# Editing a minibinder against lumazine synthase

A phenylalanine on one of the target's helices lies amid a patch of aromatic side chains, bordered by loops and charged residues. The target is 6,7-dimethyl-8-ribityllumazine synthase from Burkholderiales, and the design facing this patch is a helical minibinder of 64 residues.

Target sequence: MNQTMTHTIASNAALQQARIAIISANWHSDVVHQARDACARQLQTLGVAPARIHQIEVPGAFEIPLMAKKLAESGKFDAVIGCAVIVNGGIYHHEFVSTAVVDGLMRVQLGTGVPVFSVALTPYNFQPSEDLQGFFRQHFIKKGMEAADACAQTLAAHANVDALLSETVQA

Starting binder: SDDDRALGEFLVEFLLEVARMNGLDPSDPALQKLYREIMDYLDKIGSPAFDESKERLRRIYGNQ

Modelled complex:
């Protein structure tokens, strides 16, 4: 029975051909760029071609959902990843922005059928002591890699389901 | 119910993930320092929405 192997091969081929957009907020760009770069590197490690990973910058997290919608509706991307500092301690405006971003990305995903992922980064006004900042950077890198892993796994799962749905009546 | 709870939860997850990623137990001096810095930051804000997060961290790190 080669059907399972065929679906696995198609999933790998789909990932090789996957077109992925990474939207990053320019606010606190040093932190956001570490996560973004880890995400892009991990996608390549998982088999996504570098030329198919497109990076787009927006001013802040509030601008991510509309850009994600534009990219998802274009028909030119198989997944969208938003990367921003989303939670900010004590300032309602920033927390409102992070809630609006998460809700907006869910709406884009369900409204377009294009998977959307978010990399939520630490609140911008908490700063560990300098000797502990390596832990902070390690955390951002890990979150970027996790988003890439989730994206690749989701694309593979969708490709397998698409193949199954295309052959619903056959053995 | 508000921004403060989400902030507390985020900082709890951050500390727990740092410990796990580095294979460190709660007595590690760097984790203890990070724990204290997080607790001081949350205390400076002073919201009751942090109470659950602070207690969770205190149970793990507070008697080291």

Every structure and outcome here is predicted, not measured. Each candidate is compared with the baseline, the best design so far. Edited residues always belong to the binder.

## Lysine 33 to tyrosine

Lys33, on helix 2, forms a salt bridge with the target's Asp131 and rests against its Leu132. Would you keep this edit or drop it?

Result: Drop it; predicted binding suffers greatly. No reliable pose emerges. Tyrosine is uncharged, so losing the salt bridge is a likely cause.

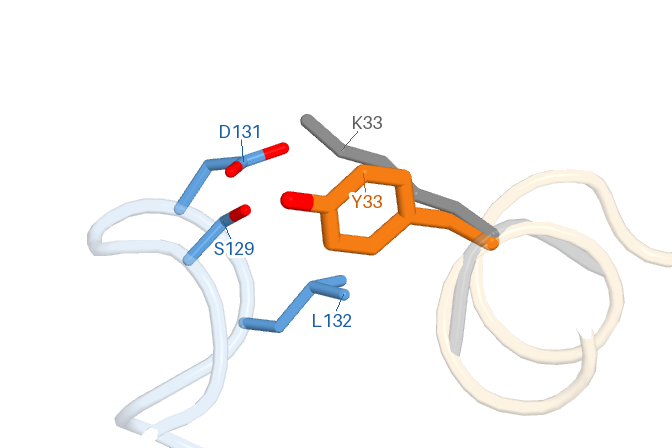
Lysine 33 to tyrosine, overlaid on the earlier pose near Asp131 and Leu132, with the old side chain gray, the new one orange and target residues blue. These views use one predicted model apiece and draw its polar contacts as dashes; only those that persist from model to model count as bonds in the text.

## Phenylalanine 14 to glutamine

Phe14, on helix 1, nestles against the target's Phe135, Phe136 and His139. True or false: glutamine weakens predicted binding.

Result: True. The pose becomes uncertain, probably because a flexible polar chain replaces a ring poorly among aromatic neighbours.

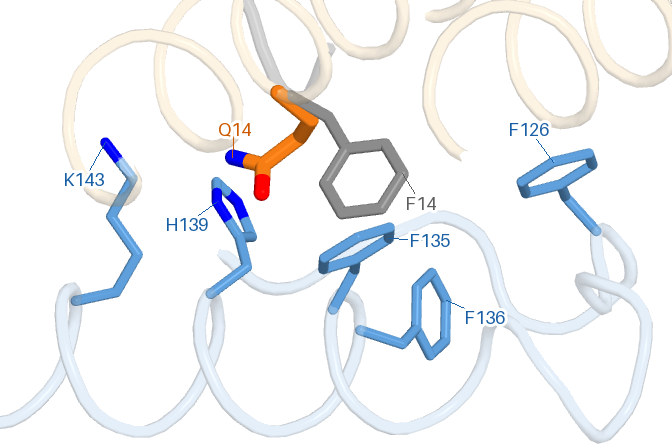
Phenylalanine 14 to glutamine, overlaid on the earlier pose near the target's Phe135, Phe136 and His139.

## Alanine 6 to histidine, leucine 24 to phenylalanine, isoleucine 38 to methionine

Ala6 has no steady target contact, the loop residue Leu24 grazes the target's Phe135, and Ile38 leans on its Phe126. Is this candidate stronger or weaker?

Result: Weaker, the prediction suggests. It cannot be placed with confidence, and no single edit can be blamed.

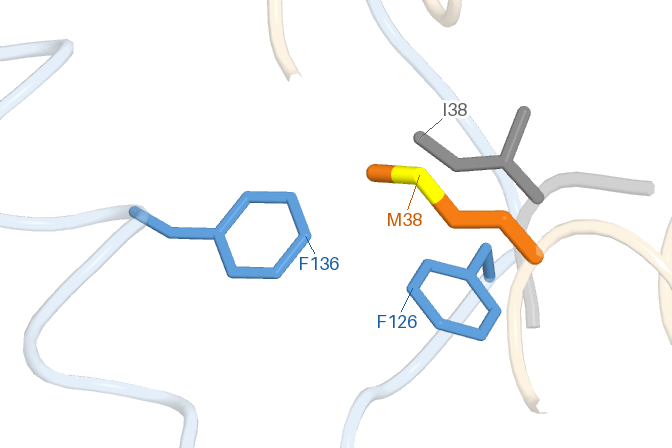
Isoleucine 38 to methionine, with the target's Phe126 and Phe136.

## Valine 18 to threonine

Val18, on helix 1, touches the target's Phe135. Does threonine make a better binder?

Result: Yes, a far better one in the prediction, and it becomes the baseline. Thr18 still touches Phe135. The binder's Phe10 gains the target's Phe140 but loses Pro123, and its Tyr41 loses a hydrogen bond to the target's Asn125. Threonine keeps valine's branched shape while adding a hydroxyl, but the contacts do not explain so large a gain.

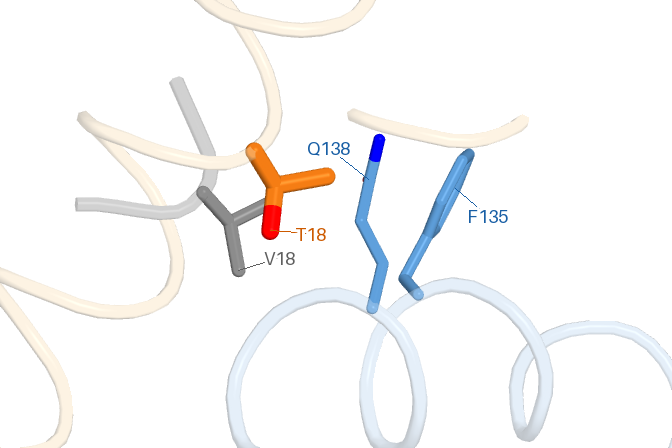
Valine 18 to threonine, with the target's Phe135 and Gln138.

## Methionine 21 to valine

Met21, on helix 1, lies against the target's Gln138 and Lys142. With valine, would the binder hold on more firmly?

Result: Yes, it is predicted to, and the edit carries forward. Val21 keeps only the Lys142 contact, while the binder's Phe10 regains the target's Pro123. A shorter side chain may let the helix settle better.

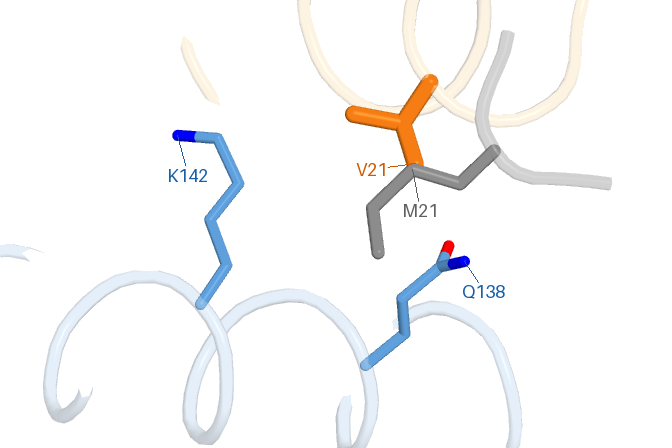
Methionine 21 to valine, with the target's Gln138 and Lys142.

## Aspartate 2 to asparagine, leucine 7 to alanine, arginine 56 to lysine

Leu7, on helix 1, touches the target's Pro123. Neither Asp2 nor Arg56, on helix 3, has a steady target contact. Tighter or looser binding?

Result: Looser, as modelled. Asn2 brushes the target's Glu95, and Ala7 and Lys56 have no steady partner. The binder's Glu13 loses its salt bridge to the target's Lys143, which may contribute.

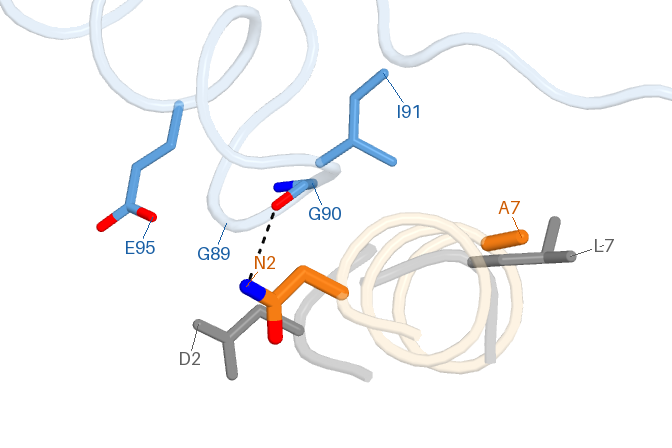
Aspartate 2 to asparagine and leucine 7 to alanine, with the old binder overlaid on the new pose near the target's Ile91 and Glu95.

## Aspartate 2 to asparagine, leucine 7 to alanine, leucine 31 to valine

The first two edits recur, now with one at Leu31, which sits on helix 2 and skims the target's Phe135. Keep or drop?

Result: Drop it; predicted binding falls steeply. No dependable pose is found, and the three effects cannot be separated.

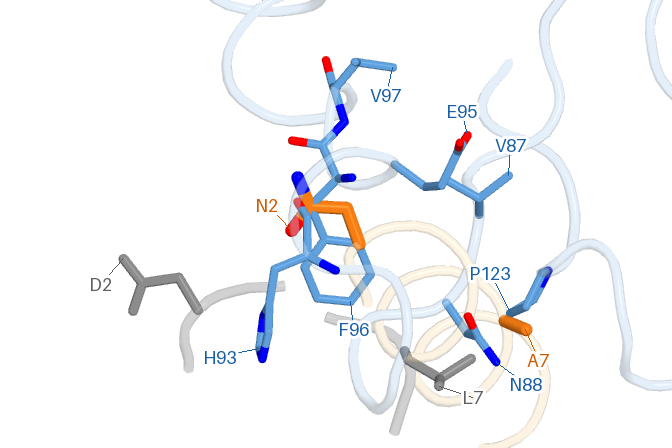
Leucine 7 to alanine and aspartate 2 to asparagine, overlaid on the earlier pose near the target's Glu95 and Pro123.

## Leucine 31 to methionine

Only Leu31 changes, at the fringe of the target's Phe135. True or false: methionine makes a weaker predicted binder.

Result: True, much weaker, with an unresolved pose. So light a contact hardly explains this. Leucine's shape may support the binder's own fold, which would also fit the valine candidate.

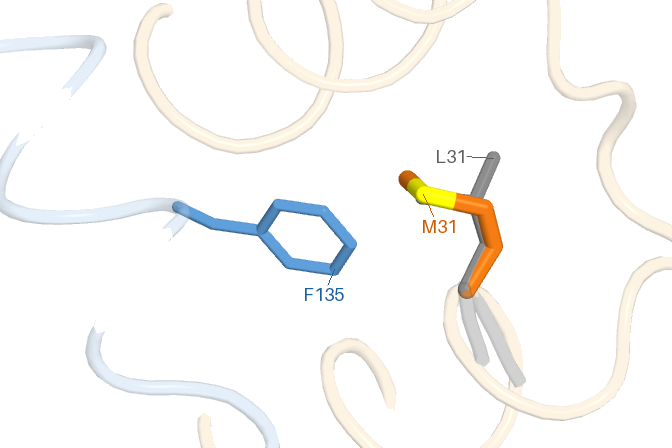
Leucine 31 to methionine, with the target's Phe135.

## Aspartate 2 to asparagine, leucine 7 to alanine, phenylalanine 50 to valine

Leu7 meets the target's Pro123, while Asp2 and Phe50, on helix 3, make no lasting target contact. Stronger or weaker?

Result: Stronger, by prediction, and all three edits join the baseline. Ala7 touches Pro123, Asn2 grazes the target's Thr99, and Val50 has no steady partner. The binder's Phe10 gains the target's Phe136, and its Leu11 gains Pro123. Val50 distinguishes this candidate from the two related ones and may act through the fold, but it is never tested alone.

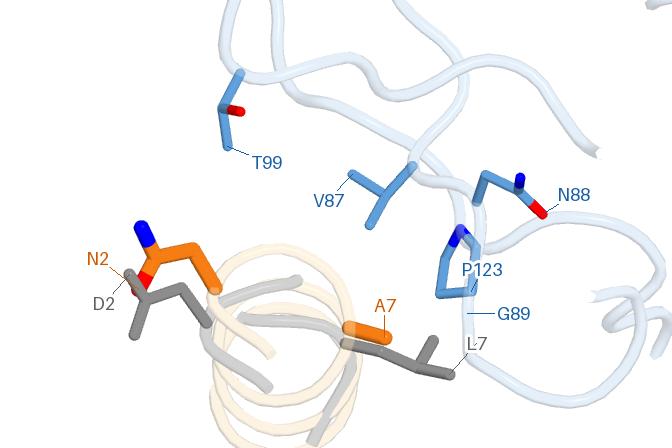
Leucine 7 to alanine and aspartate 2 to asparagine, with the target's Thr99 and Pro123.

## Lysine 44 to alanine

Lys44, on helix 2, has no steady target partner. Does alanine make a better binder?

Result: No, predicted binding is about the same, and the baseline stands. Ala44 has no partner either, so the interface probably depends little on this position.

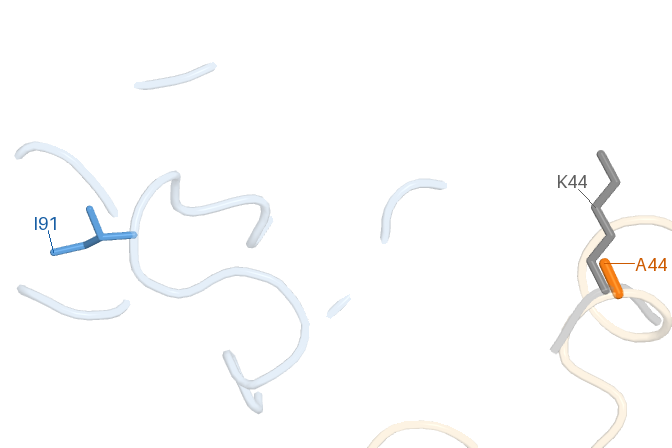
Lysine 44 to alanine, with the target's Ile91.

## Phenylalanine 10 to glutamate, phenylalanine 14 to histidine, threonine 18 to isoleucine

Phe10 covers the target's Leu121 to Pro123, Phe136, His139 and Phe140. Phe14 meets its Phe126, Phe135, Phe136 and His139, and Thr18 its Phe135. Would this candidate hold on more firmly?

Result: No, far less firmly in the model. The pose shifts. Glu10 hydrogen-bonds to the target's Thr122 and His139, His14 to its Tyr124 and His139, and Ile18 touches its Phe135 and Phe136. The new bonds probably cannot repay the lost hydrophobic packing, though no edit is isolated.

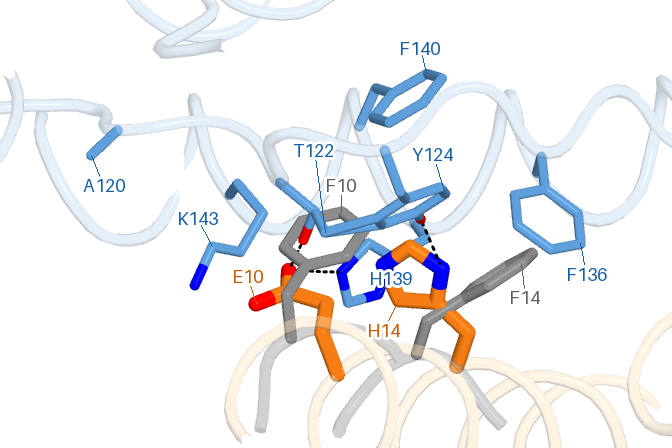
Phenylalanine 10 to glutamate and phenylalanine 14 to histidine, with the target's Thr122, Tyr124 and His139.

## Leucine 11 to histidine

Leu11, on helix 1, spans the target's Pro123 and Phe126. Tighter or looser?

Result: Looser, in the prediction. His11 retains only Phe126. The binder's Phe10 also loses the target's Phe136, and its Phe14 loses Phe126, suggesting that a polar ring unsettles the hydrophobic cluster.

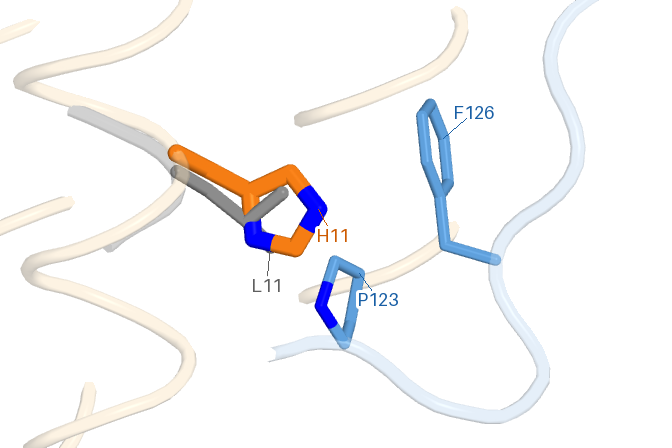
Leucine 11 to histidine, with the target's Pro123 and Phe126.

## Phenylalanine 14 to glycine

Phe14 sits among the target's Phe126, Phe135, Phe136 and His139. Keep or drop glycine here?

Result: Drop it; computed binding suffers badly. No trustworthy pose remains. Glycine presumably leaves the aromatic patch unfilled and may also loosen the helix.

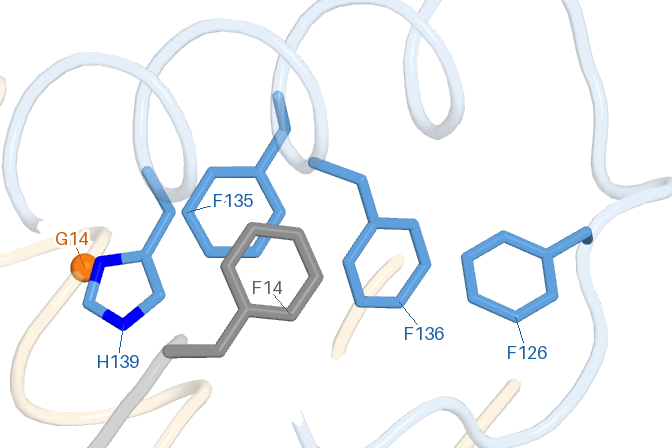
Phenylalanine 14 to glycine, with the target's Phe126, Phe135, Phe136 and His139.

## Glutamate 37 to tyrosine

Glu37, on helix 2, hydrogen-bonds to both the side chain and backbone of the target's Ser129. True or false: tyrosine weakens predicted binding.

Result: True, by a wide margin. Tyr37 lies against the target's Phe126, Gln127, Pro128 and Leu132 and bonds to the Gln127 backbone. Despite this broader contact, losing the Ser129 anchor appears costly.

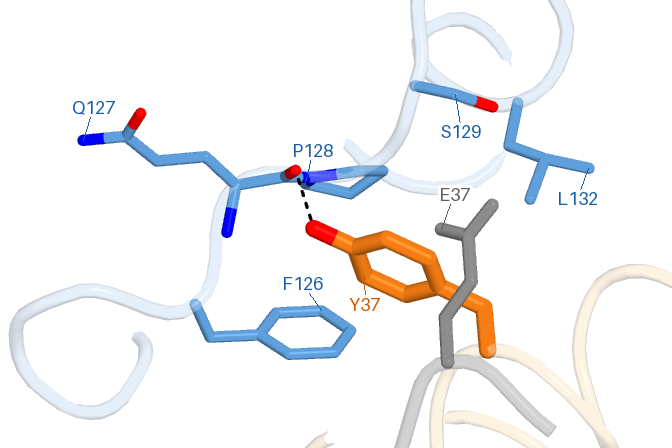
Glutamate 37 to tyrosine, with the target's Phe126, Gln127, Pro128, Ser129 and Leu132.

## Alanine 7 to glutamine, phenylalanine 14 to histidine, glutamate 37 to glutamine

Ala7 touches the target's Pro123, Phe14 its aromatic patch and Glu37 its Ser129. Stronger or weaker?

Result: Much weaker, as predicted, with no convincing pose. The other candidates make positions 14 and 37 plausible causes, without settling which matters here.

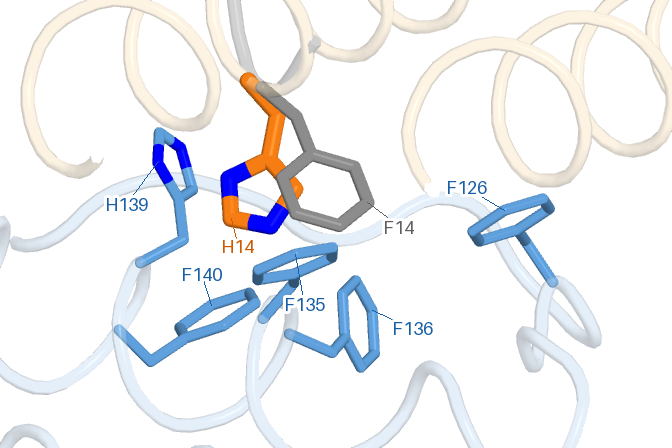
Phenylalanine 14 to histidine, overlaid on the earlier pose near the target's Phe126, Phe135, Phe136 and His139.

## Aspartate 3 to glutamate, glutamate 17 to aspartate, valine 21 to glutamine

Asp3 touches the target's Val87 and Val97 and bonds to its Ser98 backbone. Glu17 forms a salt bridge with the target's Lys142, and Val21 now only brushes Gln138 and Lys142. Do these edits make a better binder?

Result: No, a worse one by prediction. Glu3 bonds to the target's Ser98 and Thr99, Asp17 keeps the salt bridge, and Gln21 rests on Gln138 and Lys142. The binder's Phe10 loses the target's Phe136, so gains at the rim may come at the centre's expense.

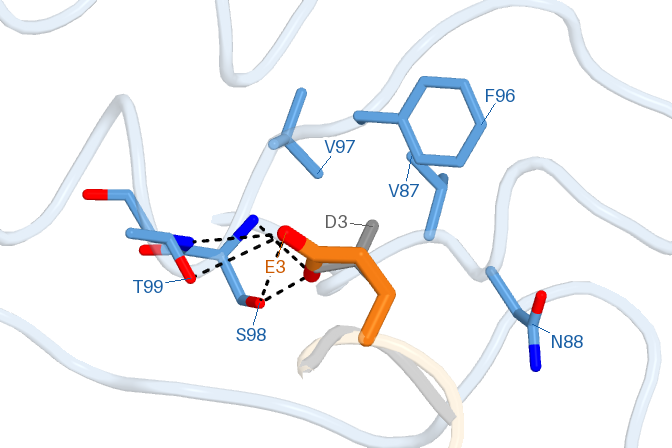
Aspartate 3 to glutamate, with the target's Phe96, Ser98 and Thr99.

## What this target wants from a binder

The best design carries aspartate 2 to asparagine, leucine 7 to alanine, valine 18 to threonine, methionine 21 to valine and phenylalanine 50 to valine. It is predicted to bind far better than the start, with a confidently modelled interface.

Final binder: SNDDRAAGEFLVEFLLETARVNGLDPSDPALQKLYREIMDYLDKIGSPAVDESKERLRRIYGNQ

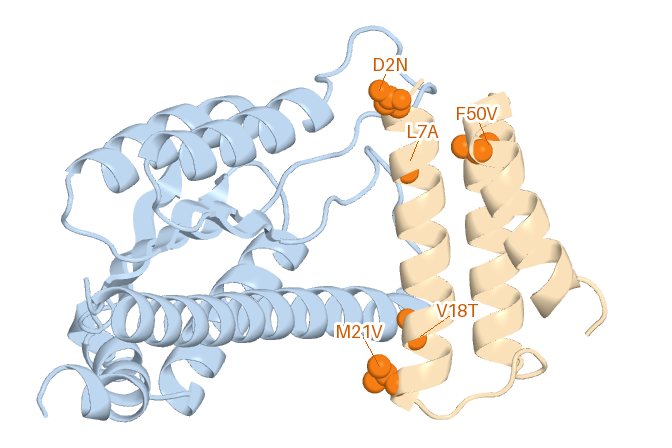
The final complex, with the target pale blue, the binder pale orange and side chains that differ from the start as orange spheres.

The predictions favor a hydrophobic centre, with the binder's Phe10, Leu11 and Phe14 covering the target's Pro123, Phe126, Phe135, Phe136, His139 and Phe140. The evidence is firmest for Phe14 and Leu11, since Phe10 changes only alongside other edits. Nearby, they favor the compact, branched Thr18 and Val21.

At the rim, they favor the binder's Lys33 opposite the target's Asp131 and its Glu37 bonded to the target's Ser129. The binder's Glu13 and Glu17 also pair with the target's Lys143 and Lys142, though neither is tested alone.

The predictions argue against polar residues in the centre, glycine at binder position 14, tyrosine at 33 or 37, and replacing Leu31 despite its slight contact. Extra hydrogen bonds or broader contact do not by themselves improve predicted binding.